# Reviewing a nanobody interface on a CZB domain, edit by edit

The target is a CZB domain-containing protein from Hydrogenimonas.

Target sequence: MKIDHIVFKSKAYTTVLNERSELVEEFSDHHSCRMGKWYYEGAGKRFFSHTKAYKAMEGPHATVHKMVLETIPCALEKNCLTHEKRELVVKNFSKMEEASNTLFKLIREMIREANADIIDIIEPMQKSA

Starting nanobody, numbered sequentially along the chain as shown: EVQLVESGGGVVQPGGSLRLSCAASGSLANAINMAWYRQAPGKQRELVALILSGSIISSADSVKGRFTISRVNAKDTVYLQMNSLRPEDTALYYCYMIYDFGTGNVKYWGQGTLVTVSS

Predicted complex (target, then binder):
Amino acid sequence: MKIDHIVFKSKAYTTVLNERSELVEEFSDHHSCRMGKWYYEGAGKRFFSHTKAYKAMEGPHATVHKMVLETIPCALEKNCLTHEKRELVVKNFSKMEEASNTLFKLIREMIREANADIIDIIEPMQKSA
Amino acid sequence: EVQLVESGGGVVQPGGSLRLSCAASGSLANAINMAWYRQAPGKQRELVALILSGSIISSADSVKGRFTISRVNAKDTVYLQMNSLRPEDTALYYCYMIYDFGTGNVKYWGQGTLVTVSS
Repeated sequence: MKIDHIVFKSKAYTTVLNERSELVEEFSDHHSCRMGKWYYEGAGKRFFSHTKAYKAMEGPHATVHKMVLETIPCALEKNCLTHEKRELVVKNFSKMEEASNTLFKLIREMIREANADIIDIIEPMQKSA
Repeated sequence: EVQLVESGGGVVQPGGSLRLSCAASGSLANAINMAWYRQAPGKQRELVALILSGSIISSADSVKGRFTISRVNAKDTVYLQMNSLRPEDTALYYCYMIYDFGTGNVKYWGQGTLVTVSS
């Protein structure tokens, strides 16, 4: 999960800095990535959706993808390094990094909160078994 | 499985216009990214225009201001409007889409439609 997010960011930086136009079409919103699938349809929803940190993750996760998607077309247009677009790239990737840091903090909090809840889950199963 | 079928290619004079169509057999509601690529003889295939995440539209520097990608979801069709055509636009044009079927993203290519720009 964290590794996939780091790879996403690394690919975004590579695409913009080297104007890798062929990579632009590989970016998508936060619903279509592996973390999004985990969150909306997978184990994230089933096992963590009761935690406050899980509920708080959607916004930062969406912001990471939004900032990249709004920026990445410059690599196809071959204008990422022009004066005007360079300022946009810096602004948007700074917002993306802030959201990314919030997201990682929430992942750690979610794991701590879920571990504290594990006794409540196990005890009912033991009583019913 | 989704099939993509391009049409609208042909021979045009420099300065002319063409509109390419890409009919998808699957609903565009499930397509997250849509693009046109082209490949000229002896050259690598290149991305020409795209729609990202259903809404963000962009085109390559080489065709900026001349080519416009669009879609009509009700027809499950993506278009490339090509204006002010030049001899260097001569290529085989491919439709490309990424579909999200829930378990993963699947990439589809059309067979291509030929555009020839010559006097």

Every verdict on binding below comes from a computed estimate of the interface, and the structures are modelled too; nothing here was measured.

## Ser53Arg

Ser53 sits in CDR2. In the starting design, the first working design, it only grazed the target's Asp29 and Leu69. This edit replaced a small, neutral side chain with a long, positively charged one.

The mutant was predicted to destabilize the complex strongly, so the starting design remained the working design. The model could not place Arg53 reliably, so there are no new contacts to read. A plausible reason is size: Arg may be too long for the space that Ser occupied, even with an acidic residue, Asp29, close by.

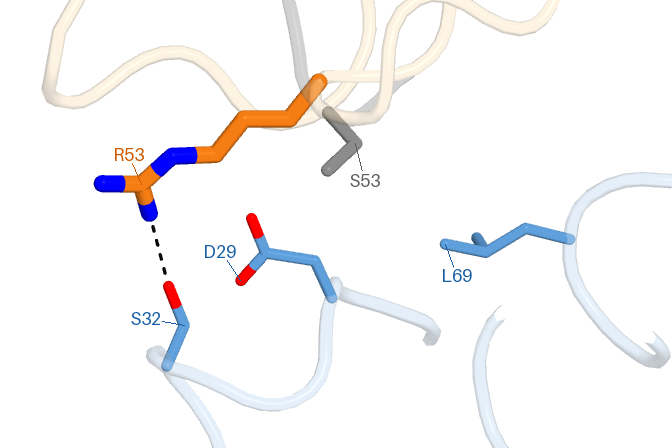
Ser53Arg, with the old side chain in gray, the new one in orange and the target's Asp29, Ser32 and Leu69 in blue. Only one of the repeated predictions is pictured each time, with dashes for its possible hydrogen bonds; the text follows the consensus of the predictions, so the two can differ.

## Ser58Thr

Ser58, also in CDR2, hydrogen-bonded to the target's Glu77. Thr keeps the hydroxyl group and adds one methyl.

The predicted effect was close to nil, and the working design stayed as it was. Thr58 kept the hydrogen bond to Glu77 and gained packing against the target's Pro73 and Leu76. Elsewhere, the binder's Tyr37 lost its hydrogen bond to Glu25, Leu50 lost its packing on Leu76, and Leu52 lost its packing on Val24. The local gain and these scattered losses may have roughly cancelled out.

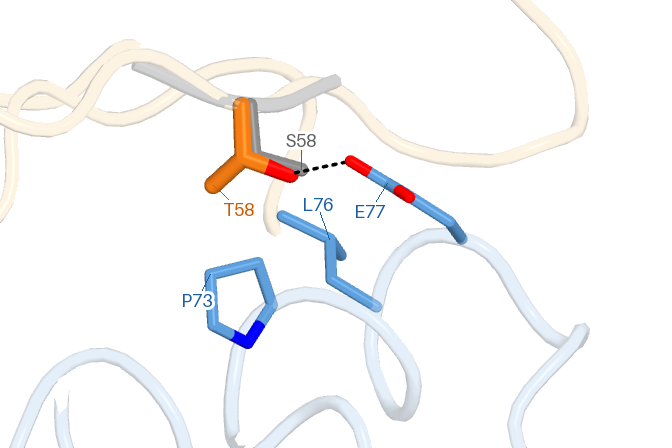
Ser58Thr beside the target's Pro73, Leu76 and Glu77.

## Leu50Ile/Ser59Gly

This mutant carried two CDR2 edits. Leu50 packed on the target's Val24, Glu25 and Leu76, while Ser59 made only slight contact with Leu76 and Glu77. Ile is a greasy side chain of the same size as Leu but a different shape; Gly removes the side chain of Ser altogether.

The modelled interface neither improved nor deteriorated appreciably, and neither edit was carried forward. Ile50 packed only on Glu25, and Gly59 still lay at the margin of Leu76 and Glu77. Tyr37 lost its hydrogen bond to Glu25, and Leu47 and Leu52 lost their packing on that same residue. The contacts thinned without a matching predicted penalty, which they do not explain. Because the edits came together, neither can be judged alone.

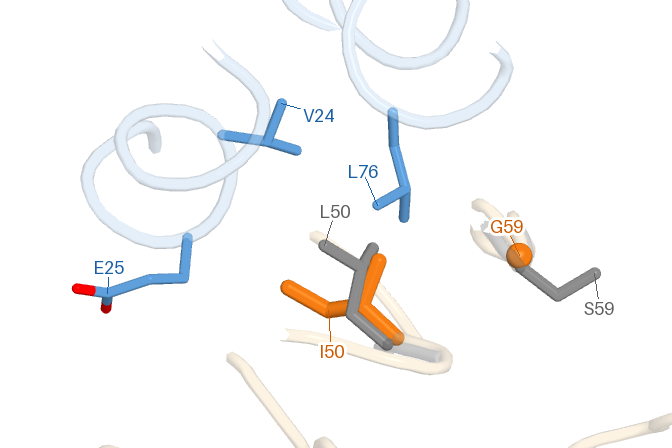
Leu50Ile/Ser59Gly beside the target's Val24, Glu25 and Leu76.

## Tyr96Trp

Tyr96, in CDR3, both hydrogen-bonded to the target's Glu25 and packed against it. Trp is also aromatic, but larger and without the phenol hydroxyl.

The mutant was expected to be a weaker binder, by a plain margin, and Tyr96 was kept. Trp96 still packed on Glu25 but no longer hydrogen-bonded to it. Leu47 also lost its packing on Glu25, and Asp100 lost its hydrogen bond to the target's Ser32, while Ser58 gained packing on Pro73. The likely reason is that aromatic bulk alone did not replace a side chain that offered both packing and a polar link to an acidic residue.

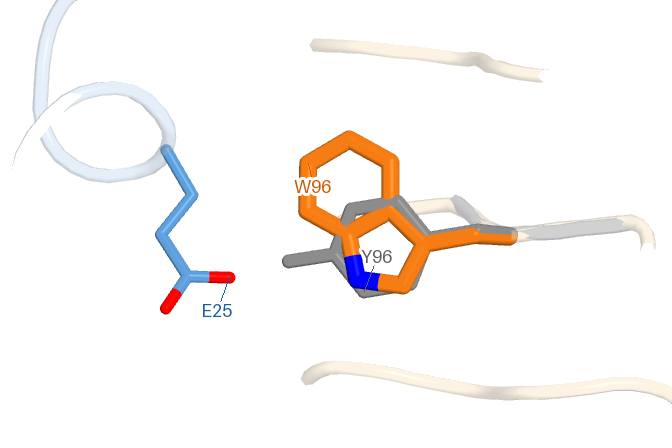
Tyr96Trp beside the target's Glu25, with the old binder laid onto the new pose.

## Ser59Val/Asp100Tyr

One edit was in CDR2 and the other in CDR3. Ser59 had its slight contact with Leu76 and Glu77. Asp100 hydrogen-bonded to the target's Ser32 and formed a salt bridge with Lys37. Val brought a branched, greasy side chain to the first position; Tyr brought a large, neutral aromatic to the second.

Together they were predicted to destabilize the complex by a wide margin, and the working design was unchanged. Neither new side chain could be positioned with confidence. Tyr lacks the negative charge that had paired with Lys37, which may account for part of the loss, but this mutant cannot separate that from the effect of Val59.

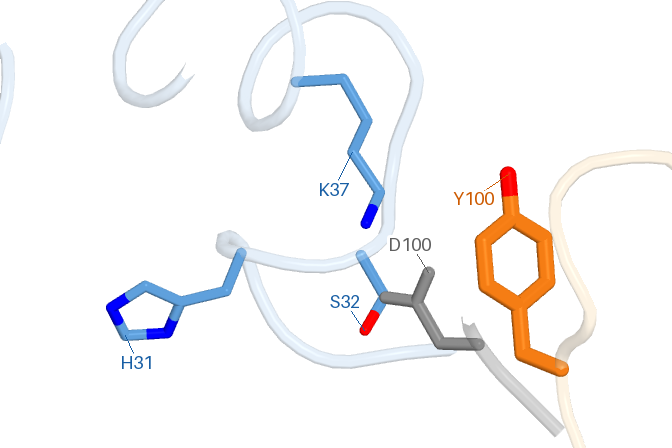
Asp100Tyr, from the double mutant, beside the target's His31, Ser32 and Lys37.

## Gly102Arg

Gly102 lies in CDR3 and brushed the target's Lys37 and Glu41. The edit gave a position with no side chain a long, positively charged one.

The modelled interface improved clearly, and Gly102Arg was carried forward into a new working design. Arg102 formed a salt bridge with Glu41. The binder's Asn105 also gained a hydrogen bond to the backbone of Ser32, while Tyr37 lost its hydrogen bond to Glu25. Opposite charges meeting at Glu41 are the simplest explanation for the gain.

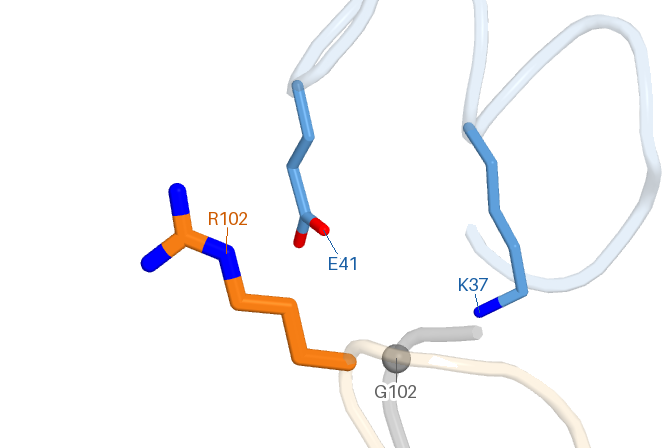
Gly102Arg beside the target's Lys37 and Glu41.

## Leu50Trp/Tyr96Asp

This mutant changed two positions that both met Glu25. Leu50 packed on Val24, Glu25 and Leu76; Tyr96 hydrogen-bonded to Glu25 and packed on it. Trp is much bulkier than Leu, and Asp replaces an aromatic ring with a short, negatively charged group.

It was expected to be a much weaker binder, and both original residues stayed. Neither replacement had a dependable position in the model. Asp96 would put a negative charge near the acidic Glu25, an unfavorable pairing, and Trp50 may have been too large; the share owed to each is unknown.

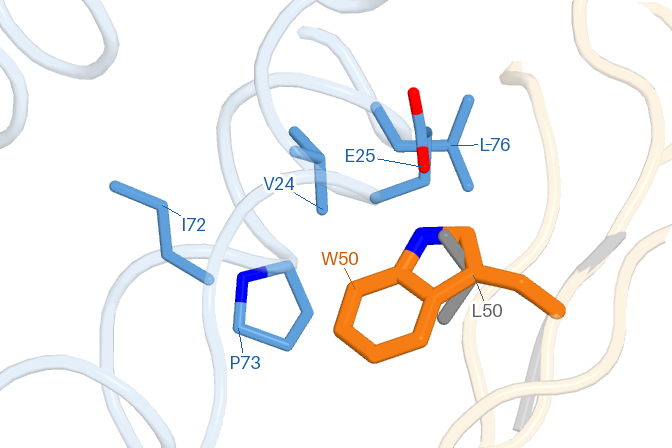
Leu50Trp, from the double mutant, laid onto the earlier design's pose, beside the target's Val24, Glu25, Ile72, Pro73 and Leu76.

## Ser59Lys

This edit changed Ser59 alone. The Ser still made only light contact with Leu76 and Glu77; Lys is far longer and positively charged.

The predicted effect was strongly negative, and Ser59 was retained. Lys59 touched Leu76 and Glu77 no more firmly than Ser had, despite the acidic neighbor. Next to it, Ser58 lost its hydrogen bond to Glu77 and packed on Pro73 instead. The longer side chain may have disturbed the neighboring contact without securing one of its own.

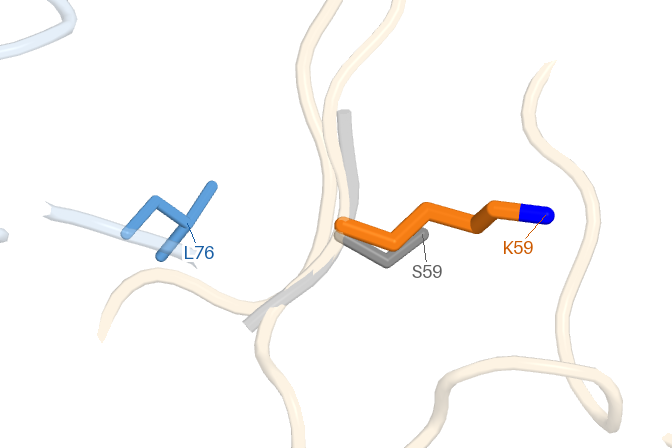
Ser59Lys beside the target's Leu76.

## Leu52Met

Leu52, in CDR2, packed on the target's Val24, Glu25 and Leu69. Met is also greasy, but longer and more flexible.

The mutant was predicted to destabilize the complex severely, so Leu52 stayed. Yet Met52 packed on Val24, Leu69, Ile72 and Pro73, giving up only Glu25. Ser53 gained packing on Asp29 and Ser58 on Pro73, while Leu50 lost its packing on Leu76. The contacts do not explain so large a drop.

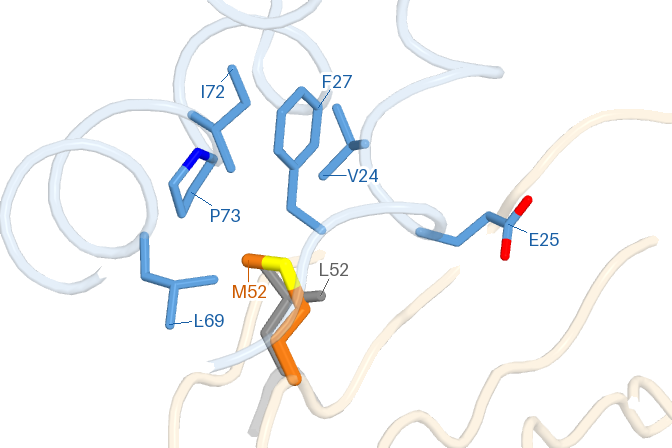
Leu52Met beside the target's Val24, Glu25, Phe27, Leu69, Ile72 and Pro73.

## Ser59Ile

Ser59 was edited again, this time to a greasy, branched residue. As before, the original side chain had only marginal contact with Leu76 and Glu77.

The modelled interface deteriorated sharply, and the edit was not kept. Ile59 could not be located with confidence. Since charged Lys59 had also been predicted to do badly, size looks a likelier common problem here than charge.

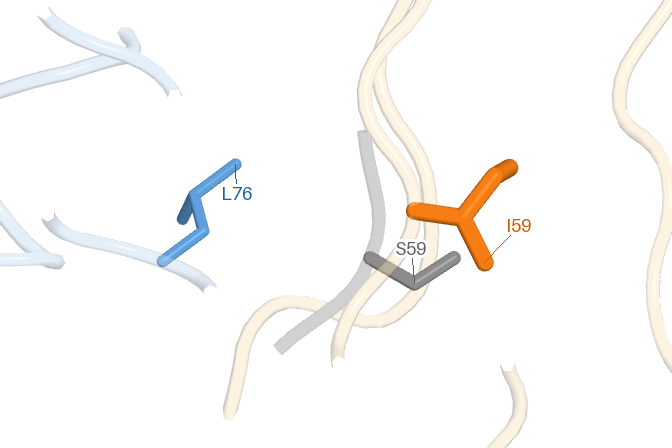
Ser59Ile beside the target's Leu76.

## Ser55Asp/Arg102Gly

Ser55, in CDR2, had no lasting contact with the target. Arg102 held the salt bridge with Glu41. The first edit added a negative charge, and the second returned position 102 to its original Gly.

The pair was expected to make a plainly weaker binder, so the working design kept Ser55 and Arg102. Asp55 made no lasting contact either. Gly102 only skimmed Lys37 and Glu41, and Asn105 lost its hydrogen bond to the backbone of Ser32, though Ser53 gained packing on Asp29. Losing the charge pair with Glu41 is a likely contributor, consistent with the earlier Gly102Arg result, but a part played by Asp55 cannot be excluded.

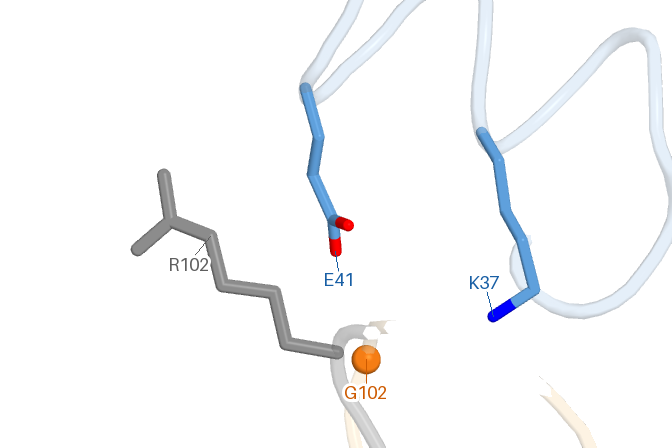
Arg102Gly, from the double mutant, beside the target's Lys37 and Glu41.

## Ile98Lys

Ile98, in CDR3, came only lightly against the target's Glu25. The edit exchanged a greasy side chain for a long, positively charged one.

The mutant was predicted to stabilize the complex, by a clear margin, and became the new working design. Lys98 formed a salt bridge with Glu25 and a hydrogen bond to its backbone. Leu50 lost its packing on Leu76 and Leu52 its packing on Val24. A positive charge meeting an acidic residue probably outweighed those losses.

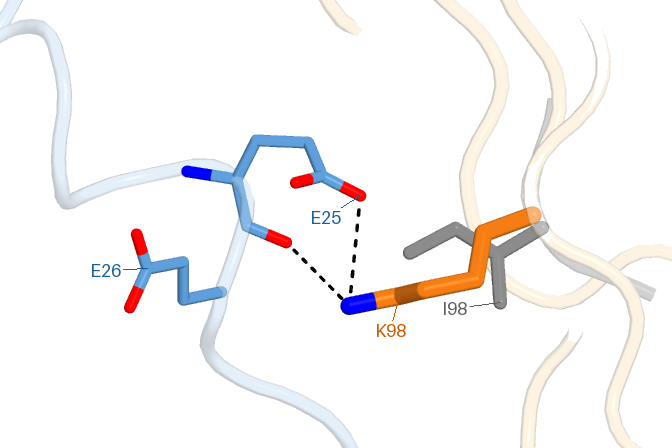
Ile98Lys beside the target's Glu25 and Glu26.

## Ser58Arg

Ser58 hydrogen-bonded to Glu77 in the working design. Arg could offer that acidic residue a full positive charge, at the cost of much greater size.

The predicted effect was heavily negative, and Ser58 stayed. Arg58 did form a salt bridge with Glu77 and packed on Pro73, and Leu52 gained packing on Val24. On contacts alone this should have looked favorable, so they do not explain the result; the bulk of Arg is one possible cause.

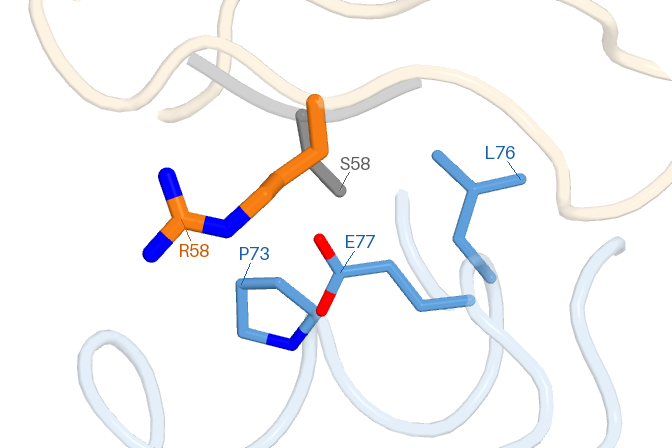
Ser58Arg beside the target's Pro73, Leu76 and Glu77.

## Ser53Asn

By this stage Ser53 packed on the target's Leu69. Asn is modestly larger than Ser, polar and uncharged.

Binding was predicted to hold level, and the edit was not adopted. Asn53 kept the packing on Leu69, added packing on Asp29 and hydrogen-bonded to that residue's backbone. The extra contacts brought no predicted benefit, and nothing in the model shows why.

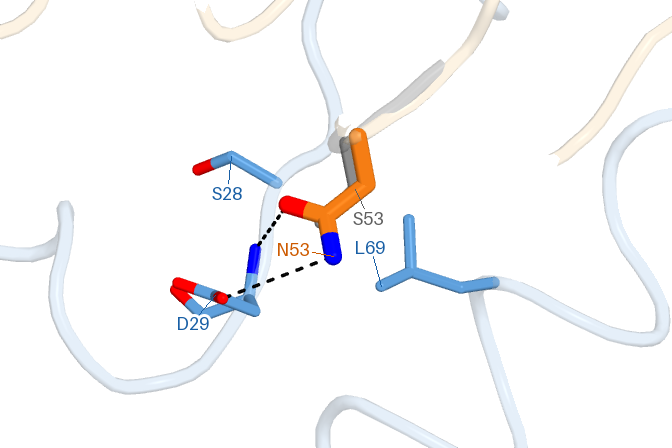
Ser53Asn beside the target's Ser28, Asp29 and Leu69.

## Ser58Tyr

This edit again replaced Ser58 and its hydrogen bond to Glu77. Tyr retains a hydroxyl group but places it on a large aromatic ring.

The mutant was expected to be a far weaker binder, and Ser58 remained. Tyr58 had no trustworthy position in the model. As the slightly larger Thr had been tolerated, the likely difficulty is the size of the ring.

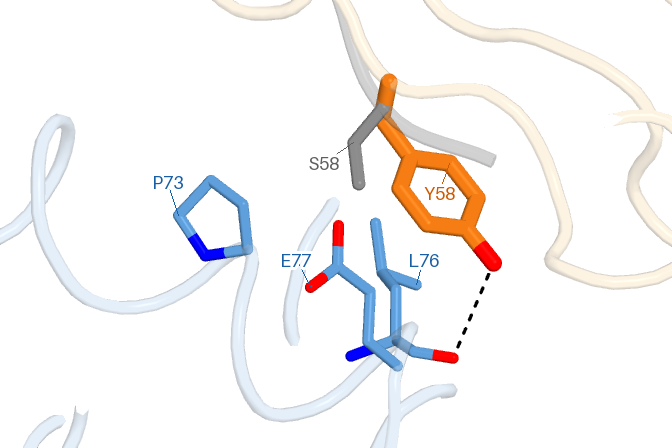
Ser58Tyr beside the target's Pro73, Leu76 and Glu77.

## Gly54Lys/Gly104Arg

Gly54, in CDR2, had no lasting contact with the target, and Gly104, in CDR3, just reached Lys37. Both edits introduced long, positively charged side chains.

The modelled interface improved clearly, and both edits were carried forward. Lys54 still made no lasting contact, and Arg104 touched Lys37 only lightly. The one recorded gain was a hydrogen bond from the backbone of Arg102 to Lys37. The direct contacts of the new side chains do not account for the improvement, and the two edits were not tested apart.

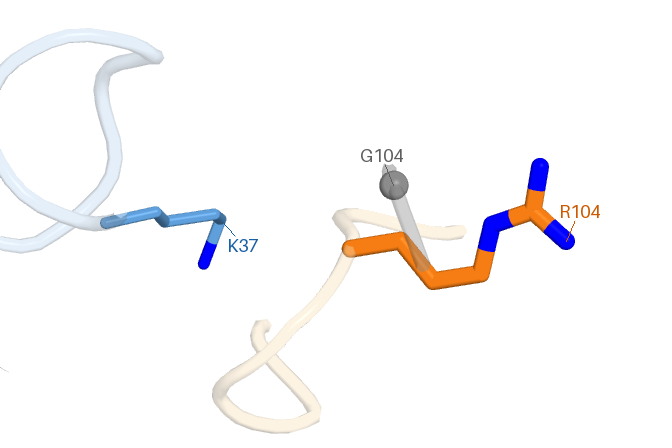
Gly104Arg, from the double mutant, beside the target's Lys37.

## The final design

The last working design, carrying Gly54Lys, Ile98Lys, Gly102Arg and Gly104Arg, was the best overall and was predicted to bind far more strongly than the start.

Final nanobody sequence: EVQLVESGGGVVQPGGSLRLSCAASGSLANAINMAWYRQAPGKQRELVALILSKSIISSADSVKGRFTISRVNAKDTVYLQMNSLRPEDTALYYCYMKYDFRTRNVKYWGQGTLVTVSS

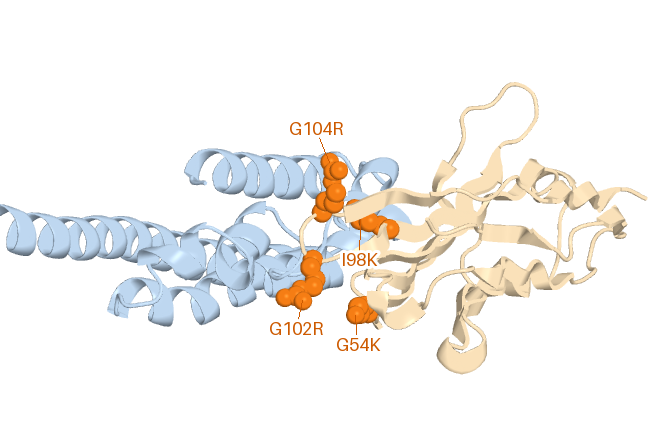
The whole final complex, with the target in pale blue, the binder in pale orange and the side chains that differ from the start as orange spheres.

## What this target wants from a binder

The predictions favor a CDR3 that matches charge with charge. Lys98 suits Glu25, and Arg102 suits Glu41. Asp100 pairs with Lys37 and is worth keeping, though its only replacement, Tyr, was tested alongside Ser59Val. Tyr96 is favored for combining packing with a hydrogen bond at Glu25; Trp was predicted to be worse, and Asp was tried only together with Leu50Trp.

In CDR2, the predictions favor greasy side chains at 50 and 52, facing Val24, Glu25 and Leu69. Leu52 is preferred to Met, for reasons the contacts leave open. Ile50 was tolerated together with Ser59Gly, while Trp50 was tested only beside an unfavorable partner.

Positions 58 and 59 call for small residues. Ser or Thr suits 58, next to Glu77, whereas Arg and Tyr are best avoided. At 59, Ser is the safe choice: Lys and Ile were each predicted to be costly, and Val was part of a costly pair. Position 53 accepts Ser or Asn, but not Arg.

Positive charge therefore helps only in the right place: Arg58 reached its acidic partner and was still predicted to do badly. Lys54 and Arg104 are favored as a pair, with their separate contributions unresolved.